Student: How does a binder grip a site that mixes greasy side chains with charges and exposed backbone, all of which give up water on contact? The target is a bacterial cytidine deaminase, and the binder is a 63-residue helical minibinder.

Target: MLINDKVLLQMANDARKNAYCPYSKFPVGAALLCSDGAVFTGVNVENAVNGLSICAERTAIFKAISEGHHDFVKLAVSCASDACRPCGACRQVIFEHAPEIEILMGNPDGSFVRTTIRDLLPEAFERPG

Starting binder: QSKNELIRLIERLIAEAERKGLAKVTYLRGLLRIVRRKRDAGEPVPREIVEAVMDLRREVEAA

Here is the predicted structure of the unmutated complex.
Amino acid sequence: MLINDKVLLQMANDARKNAYCPYSKFPVGAALLCSDGAVFTGVNVENAVNGLSICAERTAIFKAISEGHHDFVKLAVSCASDACRPCGACRQVIFEHAPEIEILMGNPDGSFVRTTIRDLLPEAFERPG
Amino acid sequence: QSKNELIRLIERLIAEAERKGLAKVTYLRGLLRIVRRKRDAGEPVPREIVEAVMDLRREVEAA
């Protein structure tokens, strides 16, 4: 049985409390669901050098890959904004590893907006058929 | 109280899932963190979290 969407979002929200974001002061949490039921969480980990900062979504994806998981079903993202959206760089990384993934964009009240990575990145780089 | 009982149940399920090599051990660990945080904050555990624990209990025990 796969995780309930509200539970997955709550895991992203709980993880968010561990964010390292002294520069933006904007904590983001992510929870990545794999097809075998494994869940990997991530948070933004910032650096004084902006190009070295890593977003919550990438943290979760890279952790899962390093543990041998490659089949991603759903990604929940939690932050203080309505419909918490991955940034553009994160969208391209998400598309690379899971072009069909569903994304739950969390609202502060615990509800969410459901979308897909294709909807968020309609002109993503793809290799022709 | 009931949050502490839930925490002890999740801890037992994690140990069993680890012995059985189940991928859902990561899911159980996430639920444990949420329940511990709710306990420490004096807040109720959302019903869907309790339901997820009970669903996972059935899966872990049946595995």

Tutor: It has to match each patch in shape and polarity. All structures and binding changes here are computed, and none is confirmed by experiment. Substitutions are in the binder, and each trial is compared with the parent sequence, the best design so far.

Student: Binder Tyr27 packs on target Ile3, Val7, Met11 and Val39, and Ile34 on target Gln10, Met11 and Asp14. Tell me if Tyr27 to Ile with Ile34 to Asn compromises predicted binding.

Tutor: Yes, severely, and no reliable complex emerges. Polar Asn may suit Met11 poorly, but the two substitutions cannot be separated.

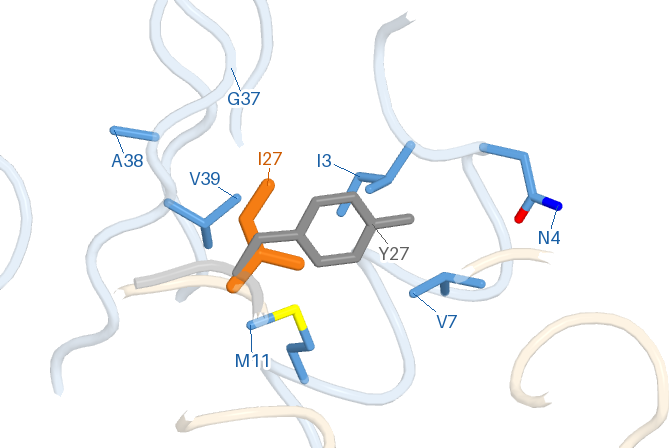
Tyr27 to Ile near target Ile3, Val7, Met11 and Val39, with the old side chain gray, the new one orange and target residues blue. Dashes in these pictures mark polar contacts in a single prediction; the discussion ignores those that don't recur across predictions.

Student: Lys24 touches target Gly37 and hydrogen-bonds to Met1's backbone. Arg37 lies against target Lys17 and forms a salt bridge with Asp14. Would Lys24 to Gln with Arg37 to Lys make a stronger or weaker candidate?

Tutor: Weaker, the predictions suggest. Gln24 touches Met1 without the hydrogen bond. Lys37 keeps the salt bridge but no longer packs on Lys17, whose nearby positive charge may repel it.

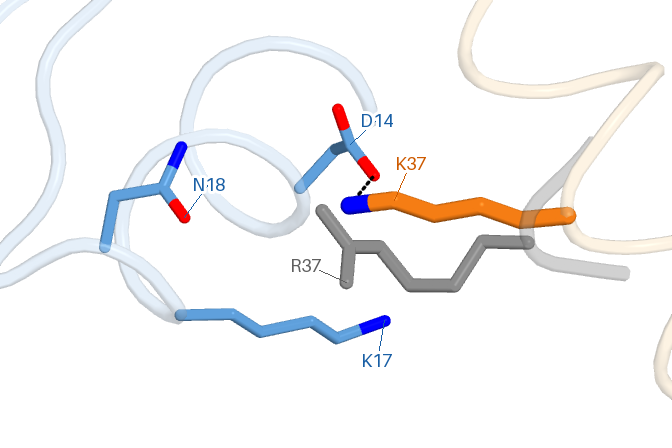
Arg37 to Lys near target Asp14 and Lys17.

Student: Glu59, like Lys24, hydrogen-bonds to the backbone of target Met1. For Lys24 to Gln with Glu59 to Phe, which way does predicted binding move?

Tutor: Upward, and both enter the parent sequence. Gln24 hydrogen-bonds to target Asp36's backbone, Phe59 packs on Met1, and binder Ala23 gains target Ala38. A ring plausibly suits the greasy start of the target chain, though the credit may be shared.

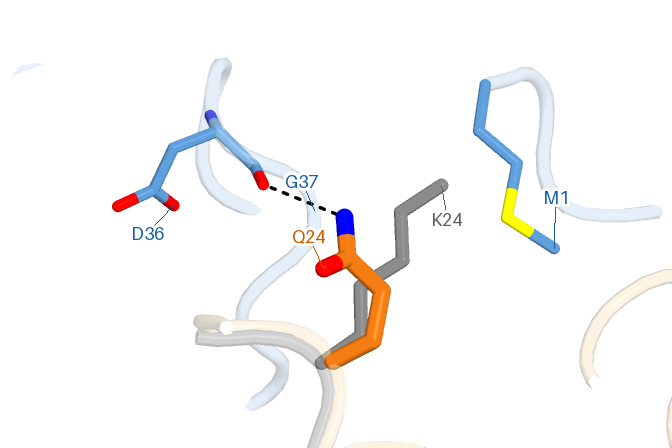
Lys24 to Gln near target Met1, Asp36 and Gly37.

Student: Thr26 hydrogen-bonds to target Val39's backbone, and Arg37 pairs with Asp14. Does Thr26 to Ala with Arg37 to Asn compromise binding?

Tutor: Severely, by prediction, leaving no dependable pose. Removing both a hydroxyl and a positive charge probably costs two polar anchors.

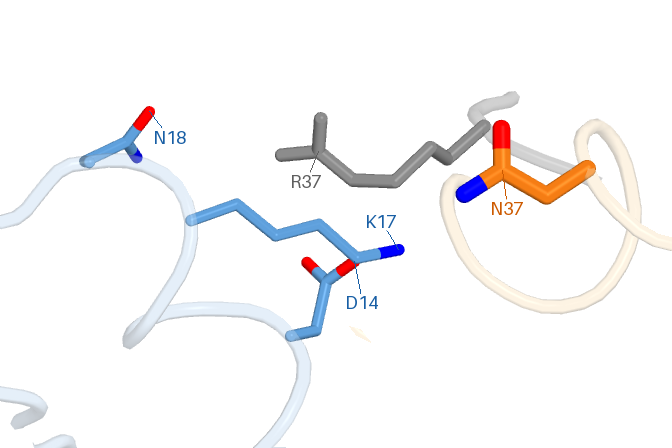
Arg37 to Asn near target Asp14 and Lys17.

Student: Ile49 rests on target Val7 and Gln10. Is Ile49 to Leu a stronger or weaker candidate?

Tutor: Neither; it is predicted to be about equivalent, so Ile stays. Leu touches the same residues, presumably because it offers similar nonpolar bulk.

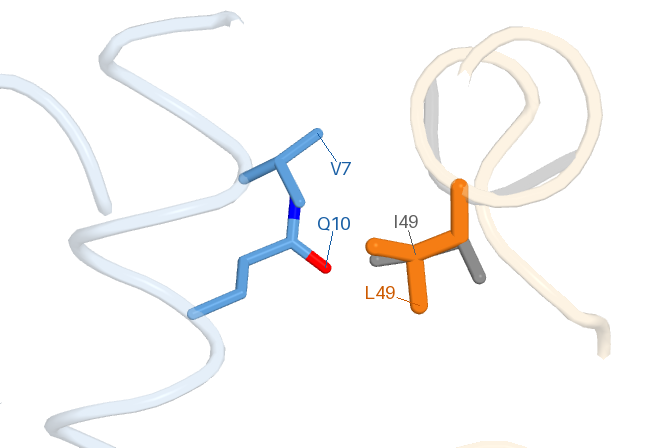
Ile49 to Leu near target Val7 and Gln10.

Student: Arg37 sits by target Asp14 and Lys17, and Phe59 on Met1. Which direction for Arg37 to Asp with Phe59 to Gln?

Tutor: Downward: modelled binding deteriorates. Asp37 pairs with Lys17 but faces Asp14's like charge, while Gln59 still touches Met1. Binder Leu31 gains Met11, but Gln24's hydrogen bond and some packing on target Gln10 disappear. Reversing the charge may simply relocate the repulsion.

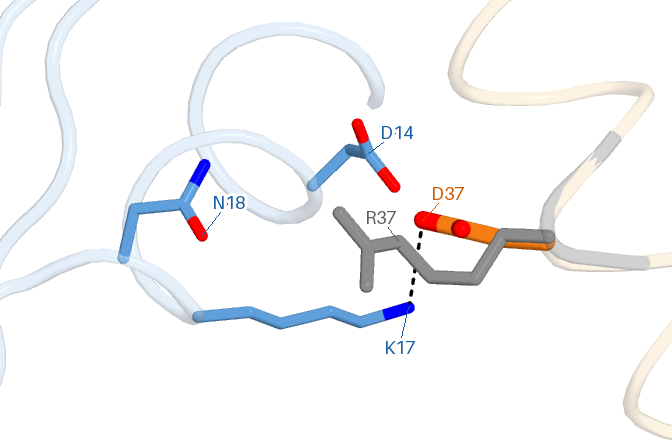
Arg37 to Asp near target Asp14 and Lys17.

Student: Ile34 covers target Gln10, Met11 and Asp14; Glu48 touches Val7 and hydrogen-bonds to Gln10. Tell me if Ile34 to Phe with Glu48 to Trp compromises binding.

Tutor: Yes, the predicted loss is large, with no credible placement of the binder. The two rings may crowd the target helix.

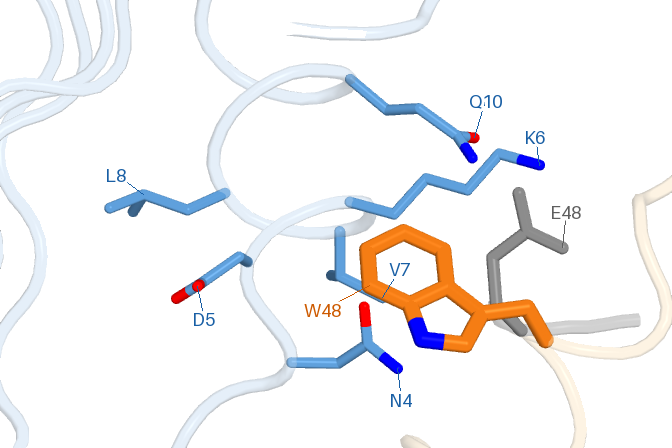
Glu48 to Trp, overlaid on the parent's pose, near target Val7 and Gln10.

Student: Thr26 holds target Val39's backbone. Would Thr26 to Arg alone be stronger or weaker?

Tutor: Weaker, as modelled. Arg reaches target Phe40 and forms a salt bridge with Glu67, but the backbone bond goes. An exposed ion pair apparently cannot replace that close attachment to the strand.

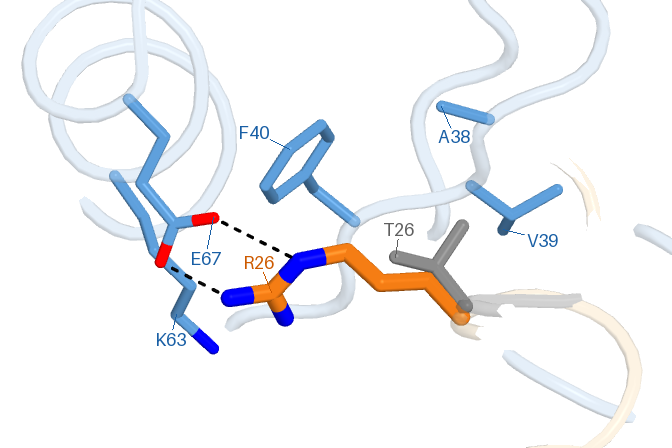
Thr26 to Arg near target Val39, Phe40 and Glu67.

Student: Tyr27 spans target Ile3, Val7, Met11 and Val39. For Tyr27 to Ala, indicate the direction of any change.

Tutor: Upward: predicted binding improves, and Ala27 is carried forward. It touches only Ile3 and Val39, but binder Thr26 now packs on Val39 and Leu31 on Met11. Removing the ring probably lets the helix settle closer.

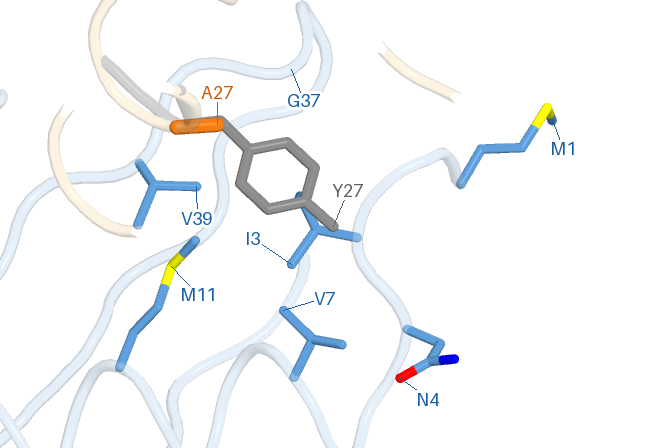
Tyr27 to Ala near target Ile3, Val7, Met11 and Val39.

Student: Val50 has no lasting contact with the target. Does Val50 to Thr compromise binding?

Tutor: No, computed binding is intact, and the parent sequence stands. Thr also stays off the target, which likely explains the indifference.

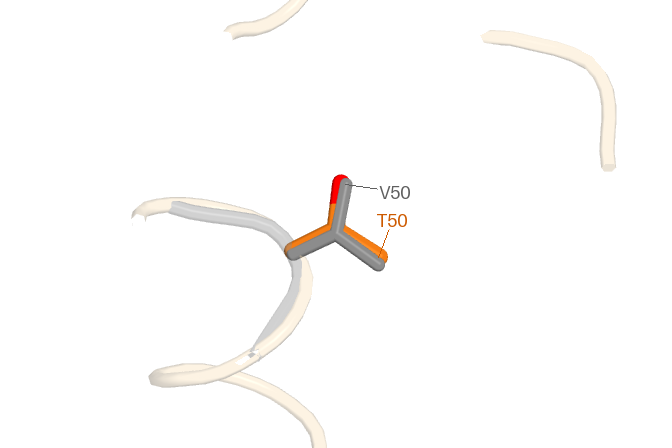
Val50 to Thr, with no target residue close enough to draw.

Student: Gly30 only grazes target Met11. Would Gly30 to Glu, together with Val50 to Thr, be stronger or weaker?

Tutor: Stronger, the predictions indicate, and both are kept. Glu30 packs on target Met11 and Thr41 and hydrogen-bonds to Thr41. Since Thr50 was neutral alone and still makes no steady contact, Glu30 probably supplies the gain by filling a gap.

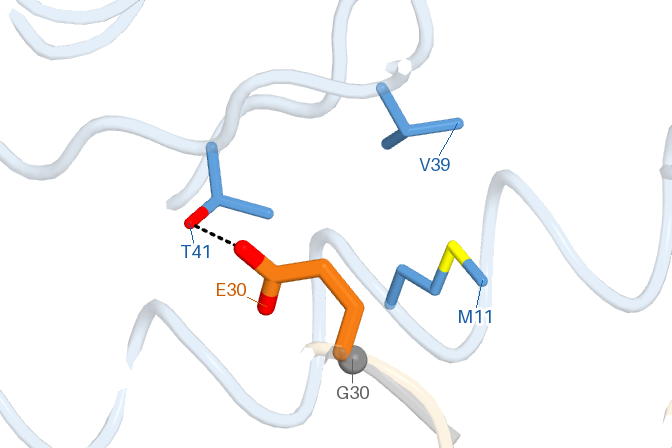
Gly30 to Glu near target Met11 and Thr41.

Student: Ile49 contacts target Val7 and Gln10, and Phe59 now rests on Leu2. Which direction for Ile49 to Val with Phe59 to Glu?

Tutor: Downward, by prediction. Val49 scarcely reaches its partners. Glu59 regains the Met1 backbone bond, but binder Leu56 leaves Leu2 and Gln24 releases Asp36. Reduced nonpolar packing at either position could be responsible.

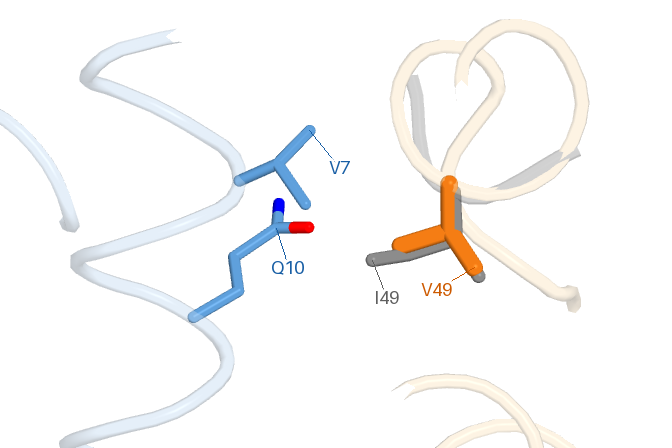
Ile49 to Val near target Val7 and Gln10.

Student: Glu30 touches target Met11 and hydrogen-bonds to Thr41, while Ala52 packs on Val7. Tell me if Glu30 to Arg with Ala52 to Gly compromises binding.

Tutor: Yes, it is expected to. Arg30 keeps the packing without the hydrogen bond, and Gly52 hardly meets Val7. Binder Leu56 gains target Ile3, but Ala27 loses Val39. Glycine may also loosen its helix.

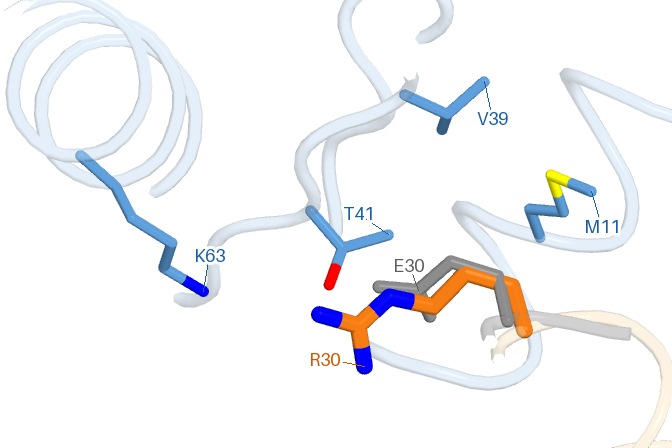
Glu30 to Arg near target Met11 and Thr41.

Student: Ile34 lies on target Met11 and Asp14, and Ile49 on Val7 and Gln10. Is Ile34 to Val with Ile49 to Lys stronger or weaker?

Tutor: Far weaker in the predictions, with no trustworthy pose. Shortening one nonpolar side chain while placing a charge beside Val7 may undermine the central packing.

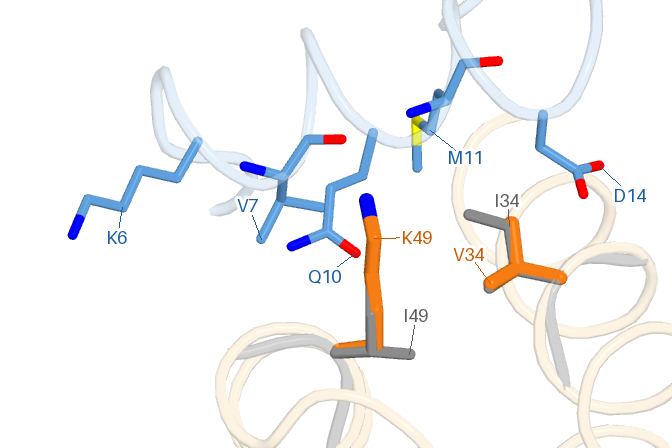
Ile34 to Val and Ile49 to Lys, overlaid on the parent's pose, near target Val7, Gln10, Met11 and Asp14.

Student: Ile49 meets target Val7 and Gln10, and Leu56 covers Leu2. Which direction for Ile49 to Tyr with Leu56 to Gly?

Tutor: Steeply downward, as computed. Tyr49 extends to Met11 and Asp14 and adds hydrogen bonds, and other contacts shift. Those additions don't explain the decline. Gly56 only brushes Met1 and Phe59 leaves Leu2, so uncovering Leu2 or destabilizing the binder helix might.

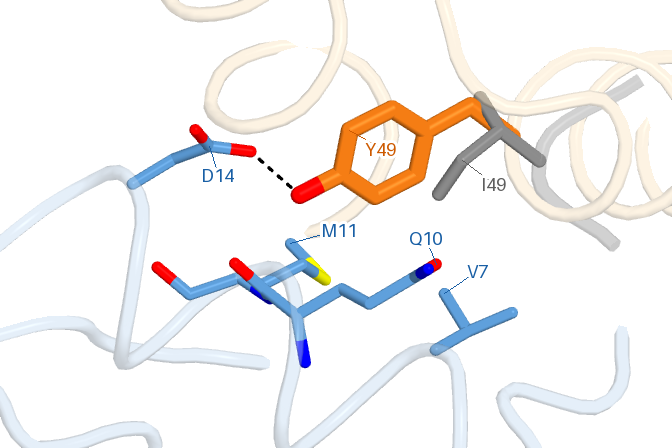
Ile49 to Tyr near target Val7, Gln10, Met11 and Asp14.

Student: Ile34 packs on target Met11 and Asp14, and Ala52 on Val7. Does Ile34 to Leu with Ala52 to Arg compromise binding?

Tutor: Yes, heavily in the predictions, and no convincing complex forms. Arg may not fit against Val7, or Leu's different branching may matter.

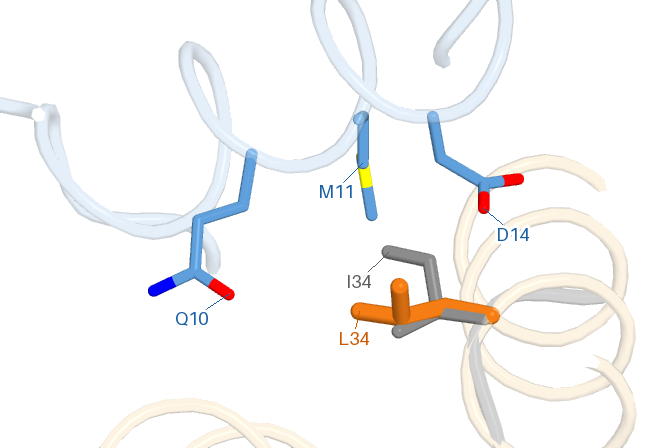
Ile34 to Leu, overlaid on the parent's pose, near target Met11 and Asp14.

Student: Which design is best overall?

Tutor: The one carrying Lys24 to Gln, Tyr27 to Ala, Gly30 to Glu, Val50 to Thr and Glu59 to Phe. It is predicted to bind far better than the start, with a confidently modelled interface.

Final binder: QSKNELIRLIERLIAEAERKGLAQVTALRELLRIVRRKRDAGEPVPREITEAVMDLRRFVEAA

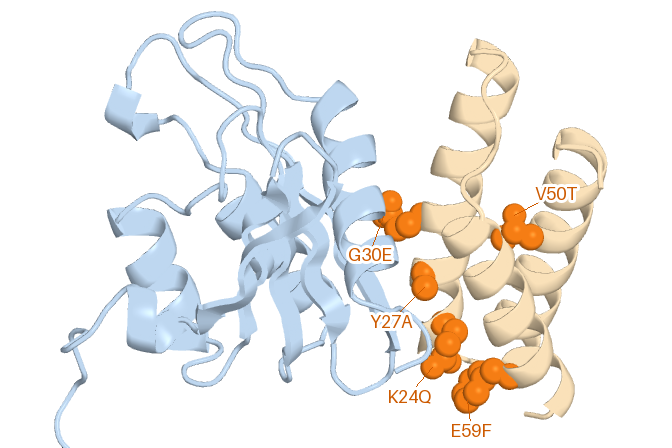
The final complex, with the target pale blue, the binder pale orange and side chains that differ from the start as orange spheres.

Student: So what does this target want from a binder?

Tutor: The predictions favor fitted nonpolar packing: small Ala27 against target Ile3 and Val39, Leu31 and Ile34 on Met11, Ile or Leu at 49 and Ala52 on Val7, and Leu56 and Phe59 on Leu2. Around that, they favor binder Gln24 and Thr26 bonding to the backbone of target Asp36 and Val39, Glu30 bonding to Thr41, and Arg37 pairing with Asp14.

They disfavor Tyr at 27 and trading Thr26's backbone bond for a salt bridge. Every variant replacing Ile34 or Arg37, or putting glycine at 52 or 56, also fares worse, though each carries a second substitution, so those warnings are less certain.